Q: What chemical problem does this site pose?

A: The target, a DUF4296 domain-containing protein from Flavobacterium, offers mostly helical surface where leucine, isoleucine and tyrosine lie among charged and polar side chains. A binder must cover the greasy parts without stranding the polar ones. All structures and outcomes here are computed, with no experimental check.

Q: The target sequence is: MKTIMSFLFVLVLSISSYAQEKNITPQNKLQADIKNGTVTLYVLSGIVSSATPADKGFLEKYNVKYHDFGCVIPENIDYYREYNLLVLQYLKKKFGTKWEKDVRKNILGSKEWKTKK

The starting nanobody, numbered sequentially like the target, is: QVQLVESGGGSVQAGGSLRLSCAASGTISFILLYGWFRQAPGKEREGVAALYKGTGSTYYADSVKGRFTVSLDNAKNTVYLQMNSLKPEDTALYYCAAMTLNLGDDDDNLFKWYWGQGTQVTVSA

A model of the two together, with the target as the first chain:
């Protein structure tokens, strides 16, 4: 039942916090990041930073920061794309839609978010 | 709030194929992830496959990679598990699961899981 299922997923979560480890899922990372106050939106901006003036207010209002991979494509980019989409779902449920005007437009997963799968 | 109904289980000889279906109803727009799990007699329930709705990305247990495929038909709100090259070791009760965010609960229970009743798959030698 759901107690047994929760126990099994907790065991998987306790193995590693490494983003590249197959033992930590995007949803378990988000759960840990909310608890630790380390929720992050991942960006692959290329050689020029995509930072905006809204970033400071975004961090203050929502406690979400950015991590920019720059030109270096991470080994499992889809992991970070899915993690970001989960963060956006979390923000929508917790804060409504007002954050959308302040978030950077080029985070991983922004196309998927806008196309409504 | 989410109801899941599995179908497509049955008996098949080793090397055969089956396709499991899972029809989702209720507040399905809040589903973030579909999963397939299985439980063989005397063993603990284990994850088999997962599909993330946001990216469409899929993940598989090592024991089924290359043989099983999870997919989603958004129009029918139905997730499938195509099982090929079946082995007797795949014999189990297969469960469909769906995950939503569970805001408003304590910090240790961020996600809510919904489960179907399961469908039996039996693979004979």
């Amino acid at each position: 039942m759901k107690t047994i299922m929760s126990f099994l997923f907790v065991l998987v979560l306790s193995i590693s916090s490494y983003a590249q480890e197959k033992n930590i899922t995007p949803q378990n990372k988000l759960q840990a990041d909310i608890k630790n106050g380390t929720v992050t939106l991942y960006v692959l901006s290329g050689i020029v930073s995509s930072a905006t003036p809204a970033d400071k207010g975004f961090l203050e209002k929502y406690n979400v920061k950015y991590h920019d991979f720059g030109c270096v494509i991470p080994e499992n980019i889809d992991y970070y794309r899915e993690y970001n989409l989960l963060v956006l779902q979390y923000l929508k449920k917790k804060f409504g839609t007002k954050w959308e005007k302040d978030v950077r437009k080029n985070i991983l997963g922004s196309k998927e978010w806008k196309t409504k799968k | 709030q989410v109801q899941l109904v599995e179908s497509g289980g049955g008996s098949v000889q080793a090397g055969g194929s089956l396709r499991l279906s899972c029809a989702a109803s209720g507040t399905i727009s809040f589903i973030l992830l579909y999963g397939w799990f299985r439980q063989a007699p005397g063993k603990e329930r284990e994850g088999v496959a997962a599909l993330y709705k946001g990216t469409g990305s899929t993940y598989y247990a090592d024991s089924v990679k290359g043989r099983f495929t999870v997919s989603l038909d958004n129009a029918k709100n139905t997730v499938y598990l195509q099982m090929n090259s079946l082995k007797p070791e795949d014999t189990a009760l297969y469960y469909c699961a769906a995950m939503t965010l569970n805001l408003g609960d304590d910090d240790d229970n961020l996600f809510k899981w919904y489960w179907g009743q399961g469908t039996q798959v039996t693979v004979s030698a």

How does it sit?

A: CDR1 lies against target Leu86, Gln89 and Lys93, and CDR2 against Pro26, Gln27, Arg81 and Glu82. CDR3 spans target Gln27 to Ile34 and Gln89 to Lys94.

Q: What's the verdict on changing the binder by Ser29Asp+Leu103Thr?

A: Favourable: predicted binding improves, making this the working design. CDR1 position 29 has no steady contact either way. In CDR3, Leu103 covers target Tyr90, Lys93 and Lys94, whereas threonine only grazes Lys93. Binder Gly104 gains a backbone hydrogen bond to Lys93, and the bond to target Gln31 passes from Asp108 to Asp107. The loop may settle better, but neither substitution is isolated.

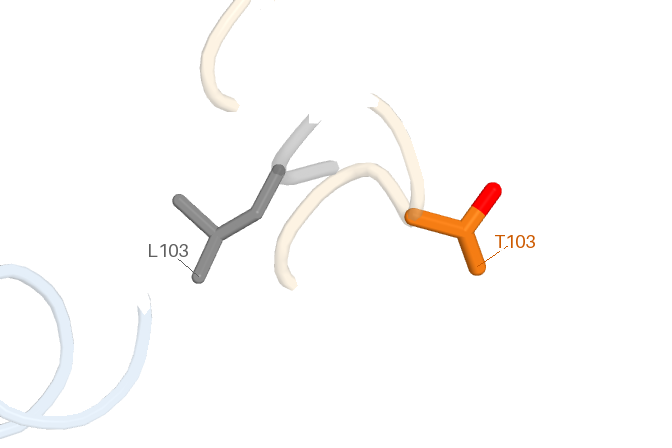
Leu103Thr, old binder overlaid on the new pose, with the old side chain gray, the new orange and no target residue (otherwise blue) near enough to draw. These views use one predicted model apiece and draw its polar contacts as dashes; the text follows the consensus of the predictions, so the two can differ.

Q: Claim: Tyr59Phe beats the working design. Agree or disagree?

A: Agree, it is predicted to bind better, and it stays. Without its hydroxyl, this CDR2 ring goes from brushing target Asp78 and Tyr79 to packing against them, perhaps because it no longer has a polar tip to accommodate. Nearby, Thr55 gains contact with target Glu112, and Ser57 with Glu82.

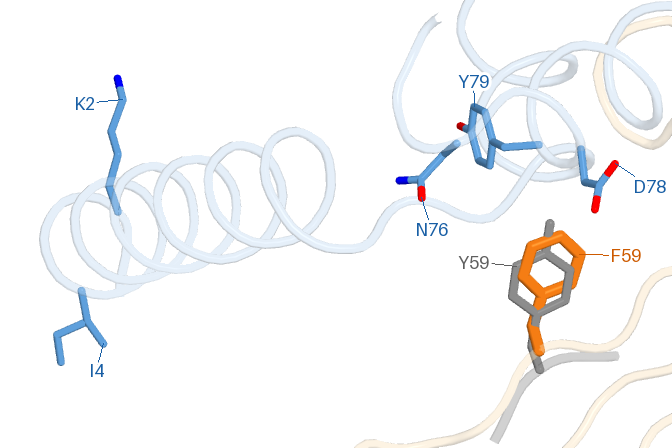
Tyr59Phe beside target Asn76, Asp78 and Tyr79.

Q: I need a binder at least as good as the working design. Does Leu32Ile+Asp107Ile+Phe111Tyr clear that bar?

A: No, the prediction falls far short. In the working design, CDR1's Leu32 touches target Leu86 and Gln89, while in CDR3 Asp107 forms a salt bridge with target Lys94 and Phe111 rests on Gln27. Isoleucine cannot keep that bridge, but the mutant has no reliable placement, so the cause stays open.

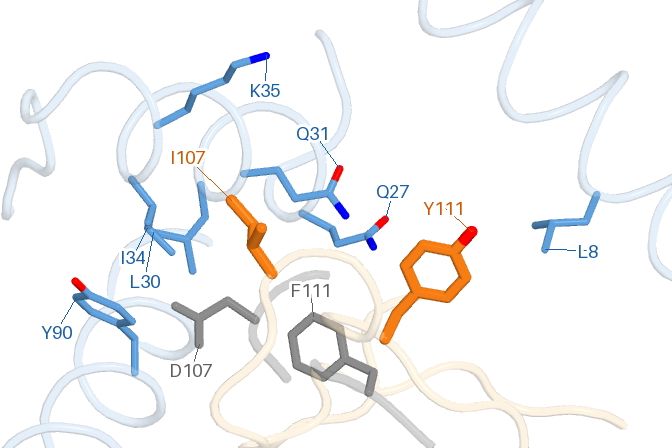
Asp107Ile and Phe111Tyr near target Gln27, Gln31 and Ile34.

Q: Does Phe59Leu compromise binding?

A: Yes, predicted binding weakens. Leucine leaves target Asp78 and Tyr79 and merely skims Pro26, while binder Ser57 loses its hydrogen bond to target Glu82. Greasiness alone seems insufficient here; a flat ring probably fits better.

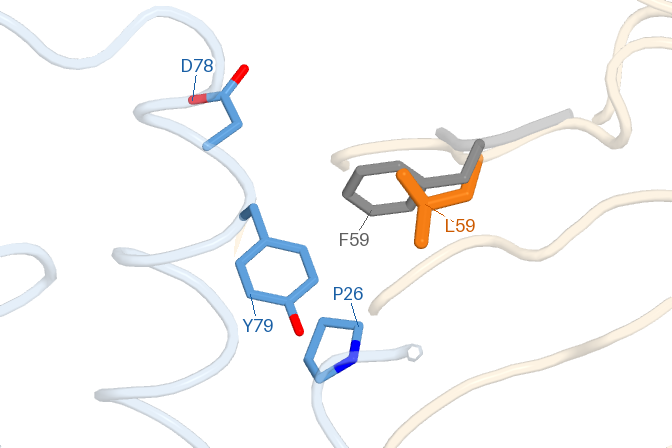
Phe59Leu with target Pro26, Asp78 and Tyr79.

Q: I'm curious whether Tyr52Arg+Gly54Ser+Ser57Lys holds the target more firmly.

A: No, far less firmly in the prediction, with no trustworthy pose. All three lie in CDR2. Tyr52 normally covers target Pro26, Gln27 and Glu82, Gly54 sits at the interface's edge, and Ser57 hydrogen-bonds to Glu82. Positive charges near a glutamate sound attractive, but may not replace those fitted contacts.

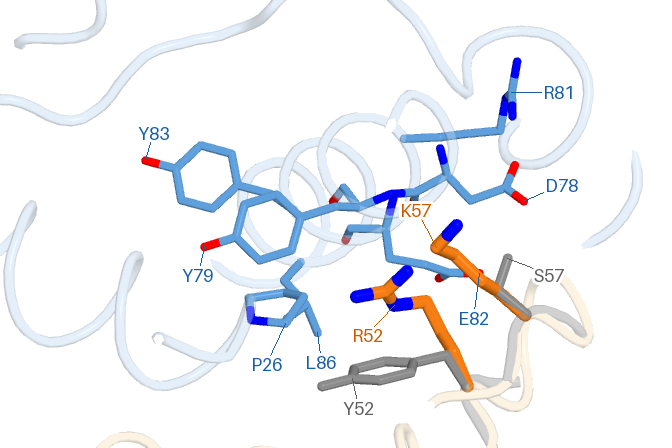
Tyr52Arg and Ser57Lys, overlaid on the earlier pose, near target Pro26 and Glu82.

Q: What's the verdict on Leu32Thr+Phe59Tyr+Gly104Asn?

A: Very unfavourable, with much weaker predicted binding and a shifted pose. Thr32 keeps target Leu86 and trades Gln89 for a hydrogen bond to Gln27, which binder Tyr52 stops bonding. Tyr59 moves to target Ile15, and Asn104 lacks glycine's backbone bond to Lys93. Restoring the hydroxyl at 59 plausibly contributes.

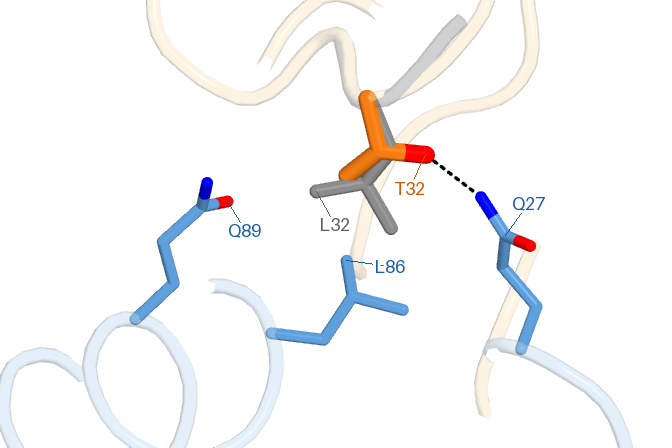
Leu32Thr, old binder overlaid on the new pose, with target Gln27, Leu86 and Gln89.

Q: Claim: Asn102Glu+Asp107Ile+Phe111Tyr is a better binder. Agree?

A: Agree, the prediction improves, and all three CDR3 substitutions carry forward. Glu102 loses asparagine's backbone bond to target Lys93. Ile107 gives up the salt bridge but keeps the backbone bond to Gln31 and contact with Ile34, a natural hydrophobic partner. Tyr111 hydrogen-bonds to the target's Gln27 backbone and also packs against Gln31. The pose shifts, bringing binder Phe30 onto target Lys92 and Lys93, and Tyr52 onto Tyr18. Two of these substitutions appeared in a poor mutant earlier, so context evidently matters.

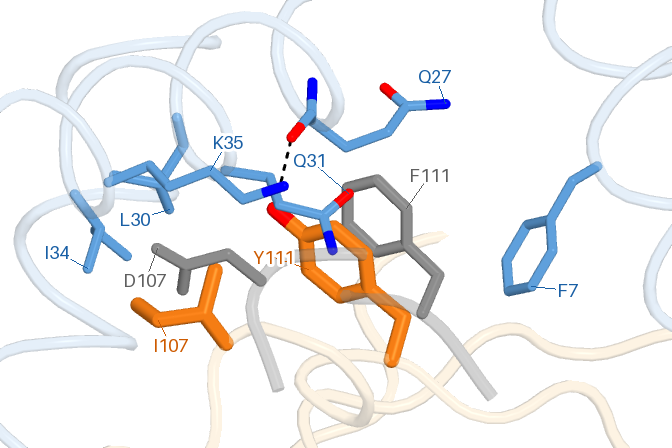
Asp107Ile and Phe111Tyr, old binder overlaid on the new pose, near target Gln27, Gln31 and Ile34.

Q: Does Asp105Leu+Tyr111Phe at least match the working design?

A: No, it is predicted to fall short. CDR3's Asp105 hardly reaches target Lys94, while leucine covers Tyr90, Lys93 and Lys94. Phe111, however, loses the hydrogen bond and the Gln31 contact. That loss, or removing a negative charge near lysines, may outweigh the added packing.

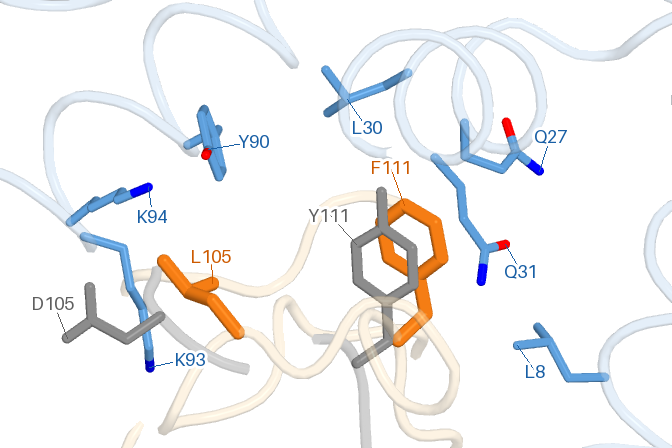
Tyr111Phe and Asp105Leu with target Gln27, Gln31, Tyr90, Lys93 and Lys94.

Q: Does Thr55Asp+Ile107Asp compromise binding?

A: Yes, severely in the prediction, leaving no dependable pose. CDR2's Thr55 packs against target Arg81 and Glu82 and hydrogen-bonds twice to Glu82, which would probably repel an aspartate. Ile107's contact with target Ile34 is also at stake, though earlier working designs tolerate aspartate there.

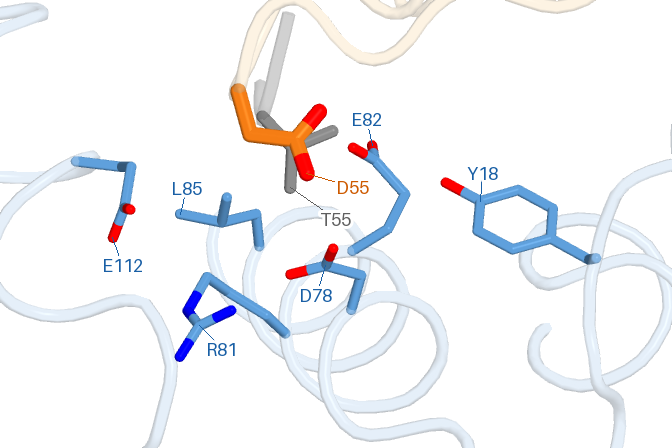
Thr55Asp, overlaid on the earlier pose, near target Arg81 and Glu82.

Q: Would Leu101Val leave the target bound more firmly?

A: No, predicted binding is far weaker, and the placement becomes uncertain. Leu101 in CDR3 nestles against target Gln89, Tyr90 and Lys93. Valine is shorter and branches next to the backbone, so it probably cannot fill the same space. This single change shows how much one carbon can matter.

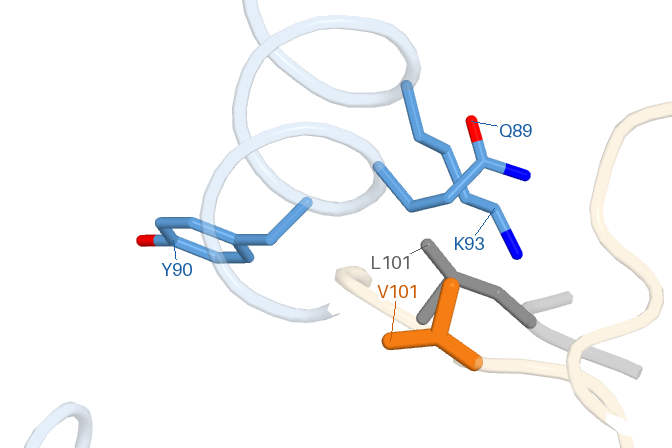
Leu101Val with target Gln89, Tyr90 and Lys93.

Q: What's the verdict on Ile28Thr+Leu32Ile+Gly104Tyr?

A: Favourable: computed binding improves, and this becomes the working design. In CDR3, Tyr104 covers target Tyr90, Lys93 and Lys94, which glycine scarcely engages. An aromatic ring suits both the tyrosine and the lysines' hydrocarbon stems. In CDR1, position 28 stays out of contact and Ile32 keeps only target Leu86, while Asp29 gains a backbone bond to Gln89 and Phe30 packs against it. The credit cannot be divided.

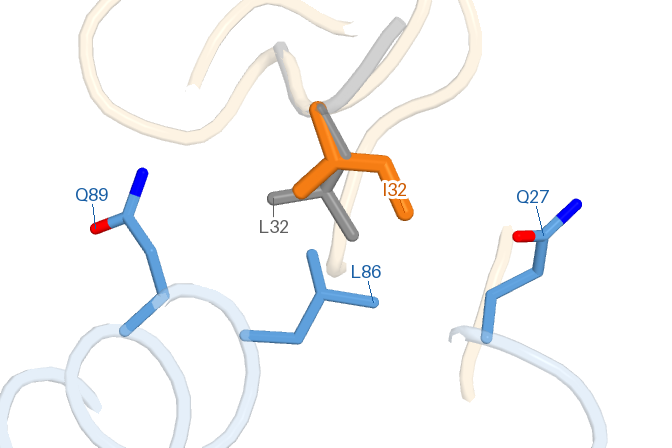
Leu32Ile with target Gln27, Leu86 and Gln89.

Q: Claim: Phe30Gly+Tyr52His+Ile107Ser binds better. Agree or disagree?

A: Disagree; it is predicted to bind far worse, with no convincing pose. All three loops lose bulk: Phe30 against target Gln89, Lys92 and Lys93, Tyr52 against Tyr18, Pro26, Gln27 and Glu82, and Ile107 against Ile34. Any of these losses could be responsible.

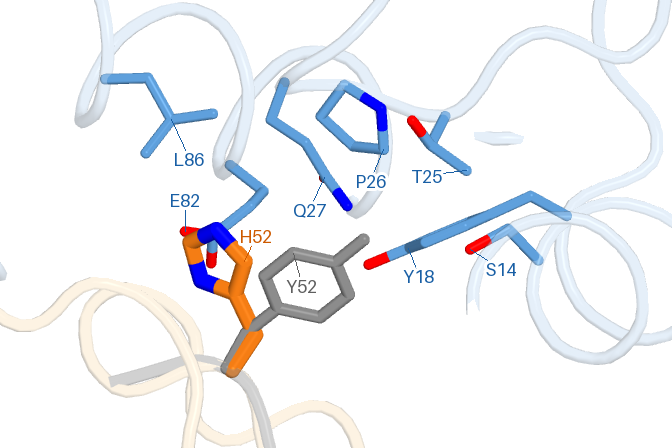
Tyr52His, overlaid on the earlier pose, near target Tyr18, Pro26, Gln27 and Glu82.

Q: Is Phe30Gln+Phe59Tyr+Tyr104Asn at least as good as the working design?

A: No, it misses by a wide predicted margin. Gln30 only brushes target Lys93, Tyr59 loses the Tyr18 contact that Phe59 now makes, and Asn104 leaves the Tyr90 patch. Polar amides seem poor substitutes for rings, even beside lysines.

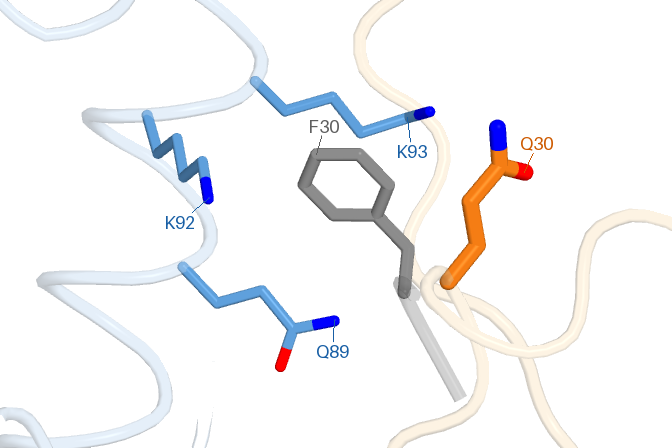
Phe30Gln with target Gln89, Lys92 and Lys93.

Q: Does Thr103Leu+Tyr104Gly+Tyr111Phe compromise binding?

A: Yes, the modelled binding weakens. Leu103 takes over target Tyr90, Lys93 and Lys94 as Gly104 vacates them, and Phe111 again loses its hydrogen bond and Gln31 contact. Leucine at 103 may be a poorer cover than tyrosine at 104, but the change at 111 clouds the comparison.

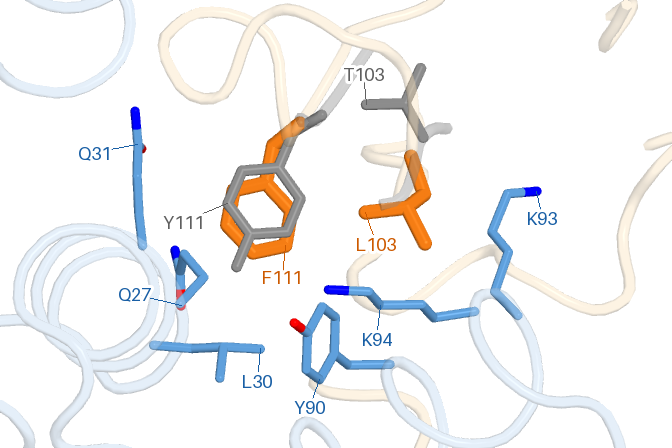
Tyr111Phe and Thr103Leu with target Gln27, Gln31, Tyr90, Lys93 and Lys94.

Q: I wonder whether Ile31Leu+Ser57Lys+Tyr111Phe grips more firmly.

A: No, about as firmly by prediction, so the working design stands. CDR1 position 31 grazes target Gln89 either way, and Lys57 packs against Tyr18, which serine only skirts. Binder Phe37 gains target Leu11, while Asp29 loses its bond. Phe111 sheds the same contacts as before, so either the gains compensate or the hydroxyl matters little.

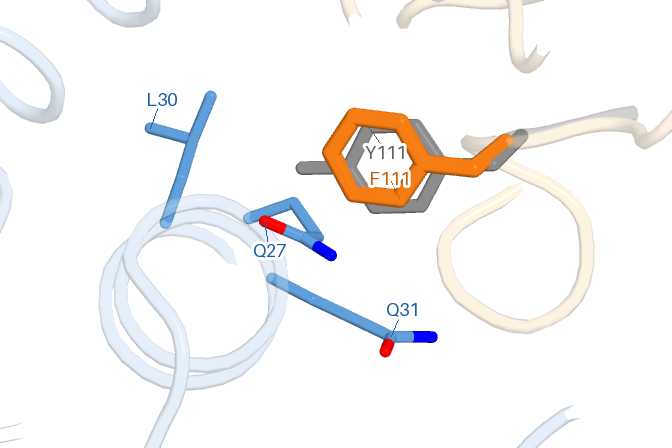
Tyr111Phe with target Gln27, Leu30 and Gln31.

Q: What's the verdict on Ile32Asp+Tyr104Glu+Leu110Asn?

A: Strongly unfavourable for predicted binding, and no pose is credible. Ile32 normally meets target Leu86, Tyr104 the Tyr90 patch, and CDR3's Leu110 meets Gln31 and Ile34. Charged or polar groups would be costly to bury on these partly greasy surfaces, even with lysines near Glu104.

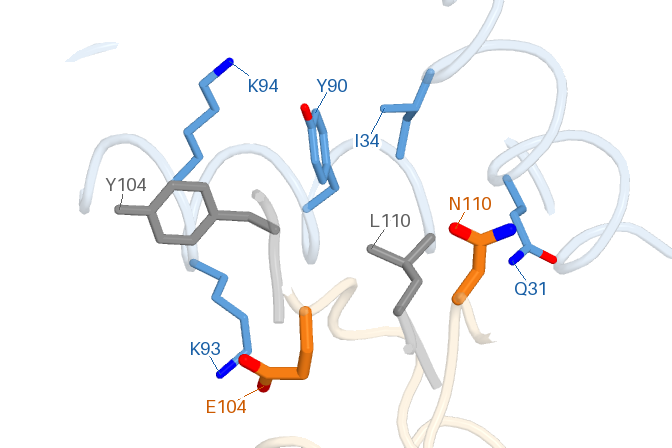
Leu110Asn and Tyr104Glu, overlaid on the earlier pose, near target Ile34, Tyr90, Lys93 and Lys94.

Q: Claim: Gly54Arg+Ser57Tyr+Leu110Ile improves on the working design. Agree?

A: Disagree; predicted binding is far worse. Arg54 hydrogen-bonds to the target backbone at Glu112, Trp113 and Thr115, and Tyr57 packs against Pro26, Asp78, Tyr79 and Glu82, where the small originals contribute little. But the pose shifts, Ile110 loses target Ile34, and CDR1 loses contacts with Gln89 and Lys92. The added bulk may lever the binder out of place.

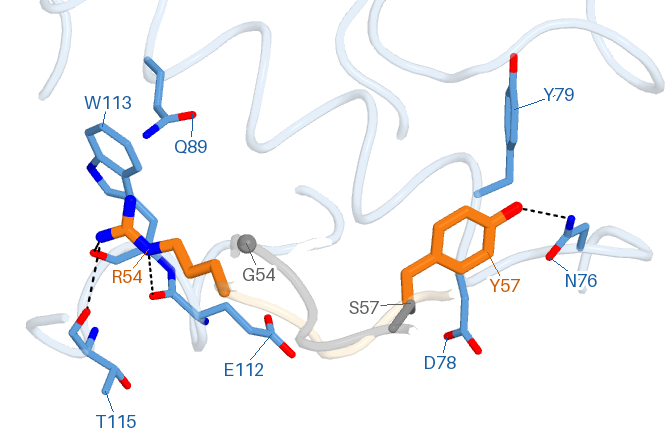
Gly54Arg and Ser57Tyr near target Asp78, Tyr79, Glu112 and Trp113.

Q: Does Tyr52Arg alone match the working design?

A: No, it falls far below in the prediction. Arginine still hydrogen-bonds to target Gln27 and touches Pro26 and Glu82, but trades packing against Tyr18 and Gln27 for Val12. The pose shifts, and binder Phe59 and Tyr111 lose contacts too. The ring's shape seems to matter beyond its hydrogen bond.

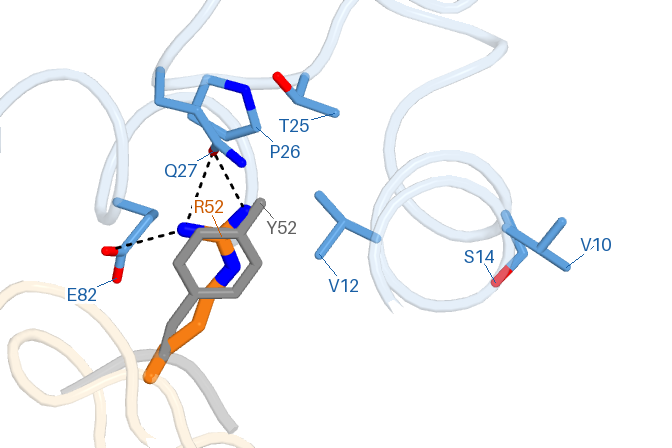
Tyr52Arg with target Val12, Pro26, Gln27 and Glu82.

Q: Which design comes out best?

A: The one completed by Ile28Thr+Leu32Ile+Gly104Tyr, which also carries Ser29Asp, Tyr59Phe, Asn102Glu, Leu103Thr, Asp107Ile and Phe111Tyr. It has a confidently modelled interface and far better predicted binding than the start.

Its sequence is: QVQLVESGGGSVQAGGSLRLSCAASGTTDFIILYGWFRQAPGKEREGVAALYKGTGSTFYADSVKGRFTVSLDNAKNTVYLQMNSLKPEDTALYYCAAMTLETYDDIDNLYKWYWGQGTQVTVSA

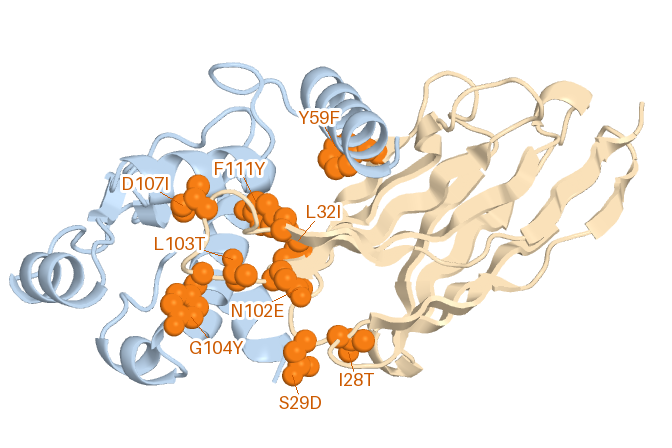
The final complex, target pale blue and binder pale orange, with side chains that differ from the start as orange spheres.

Q: What does this target want from a binder?

A: The predictions favour fitted rings and hydrophobic side chains, supported by hydrogen bonds. Single substitutions give the clearest evidence: Tyr52 over target Pro26 and Gln27, Leu101 against Gln89, Tyr90 and Lys93, and phenylalanine rather than tyrosine or leucine at 59.

Combined substitutions suggest keeping Phe30 and Tyr104 along the target's lysines, Ile32 on Leu86, and Ile107 and Leu110 on Ile34. They also favour small, neutral Thr55 bonding to target Glu82 and, less certainly, Tyr111 bonding to Gln27.

The predictions discourage shortening Leu101, putting arginine at 52, replacing hydrophobic contacts with charges or amides, and enlarging 54 and 57 together. Extra contacts appear to help only when the rest of the interface stays well seated.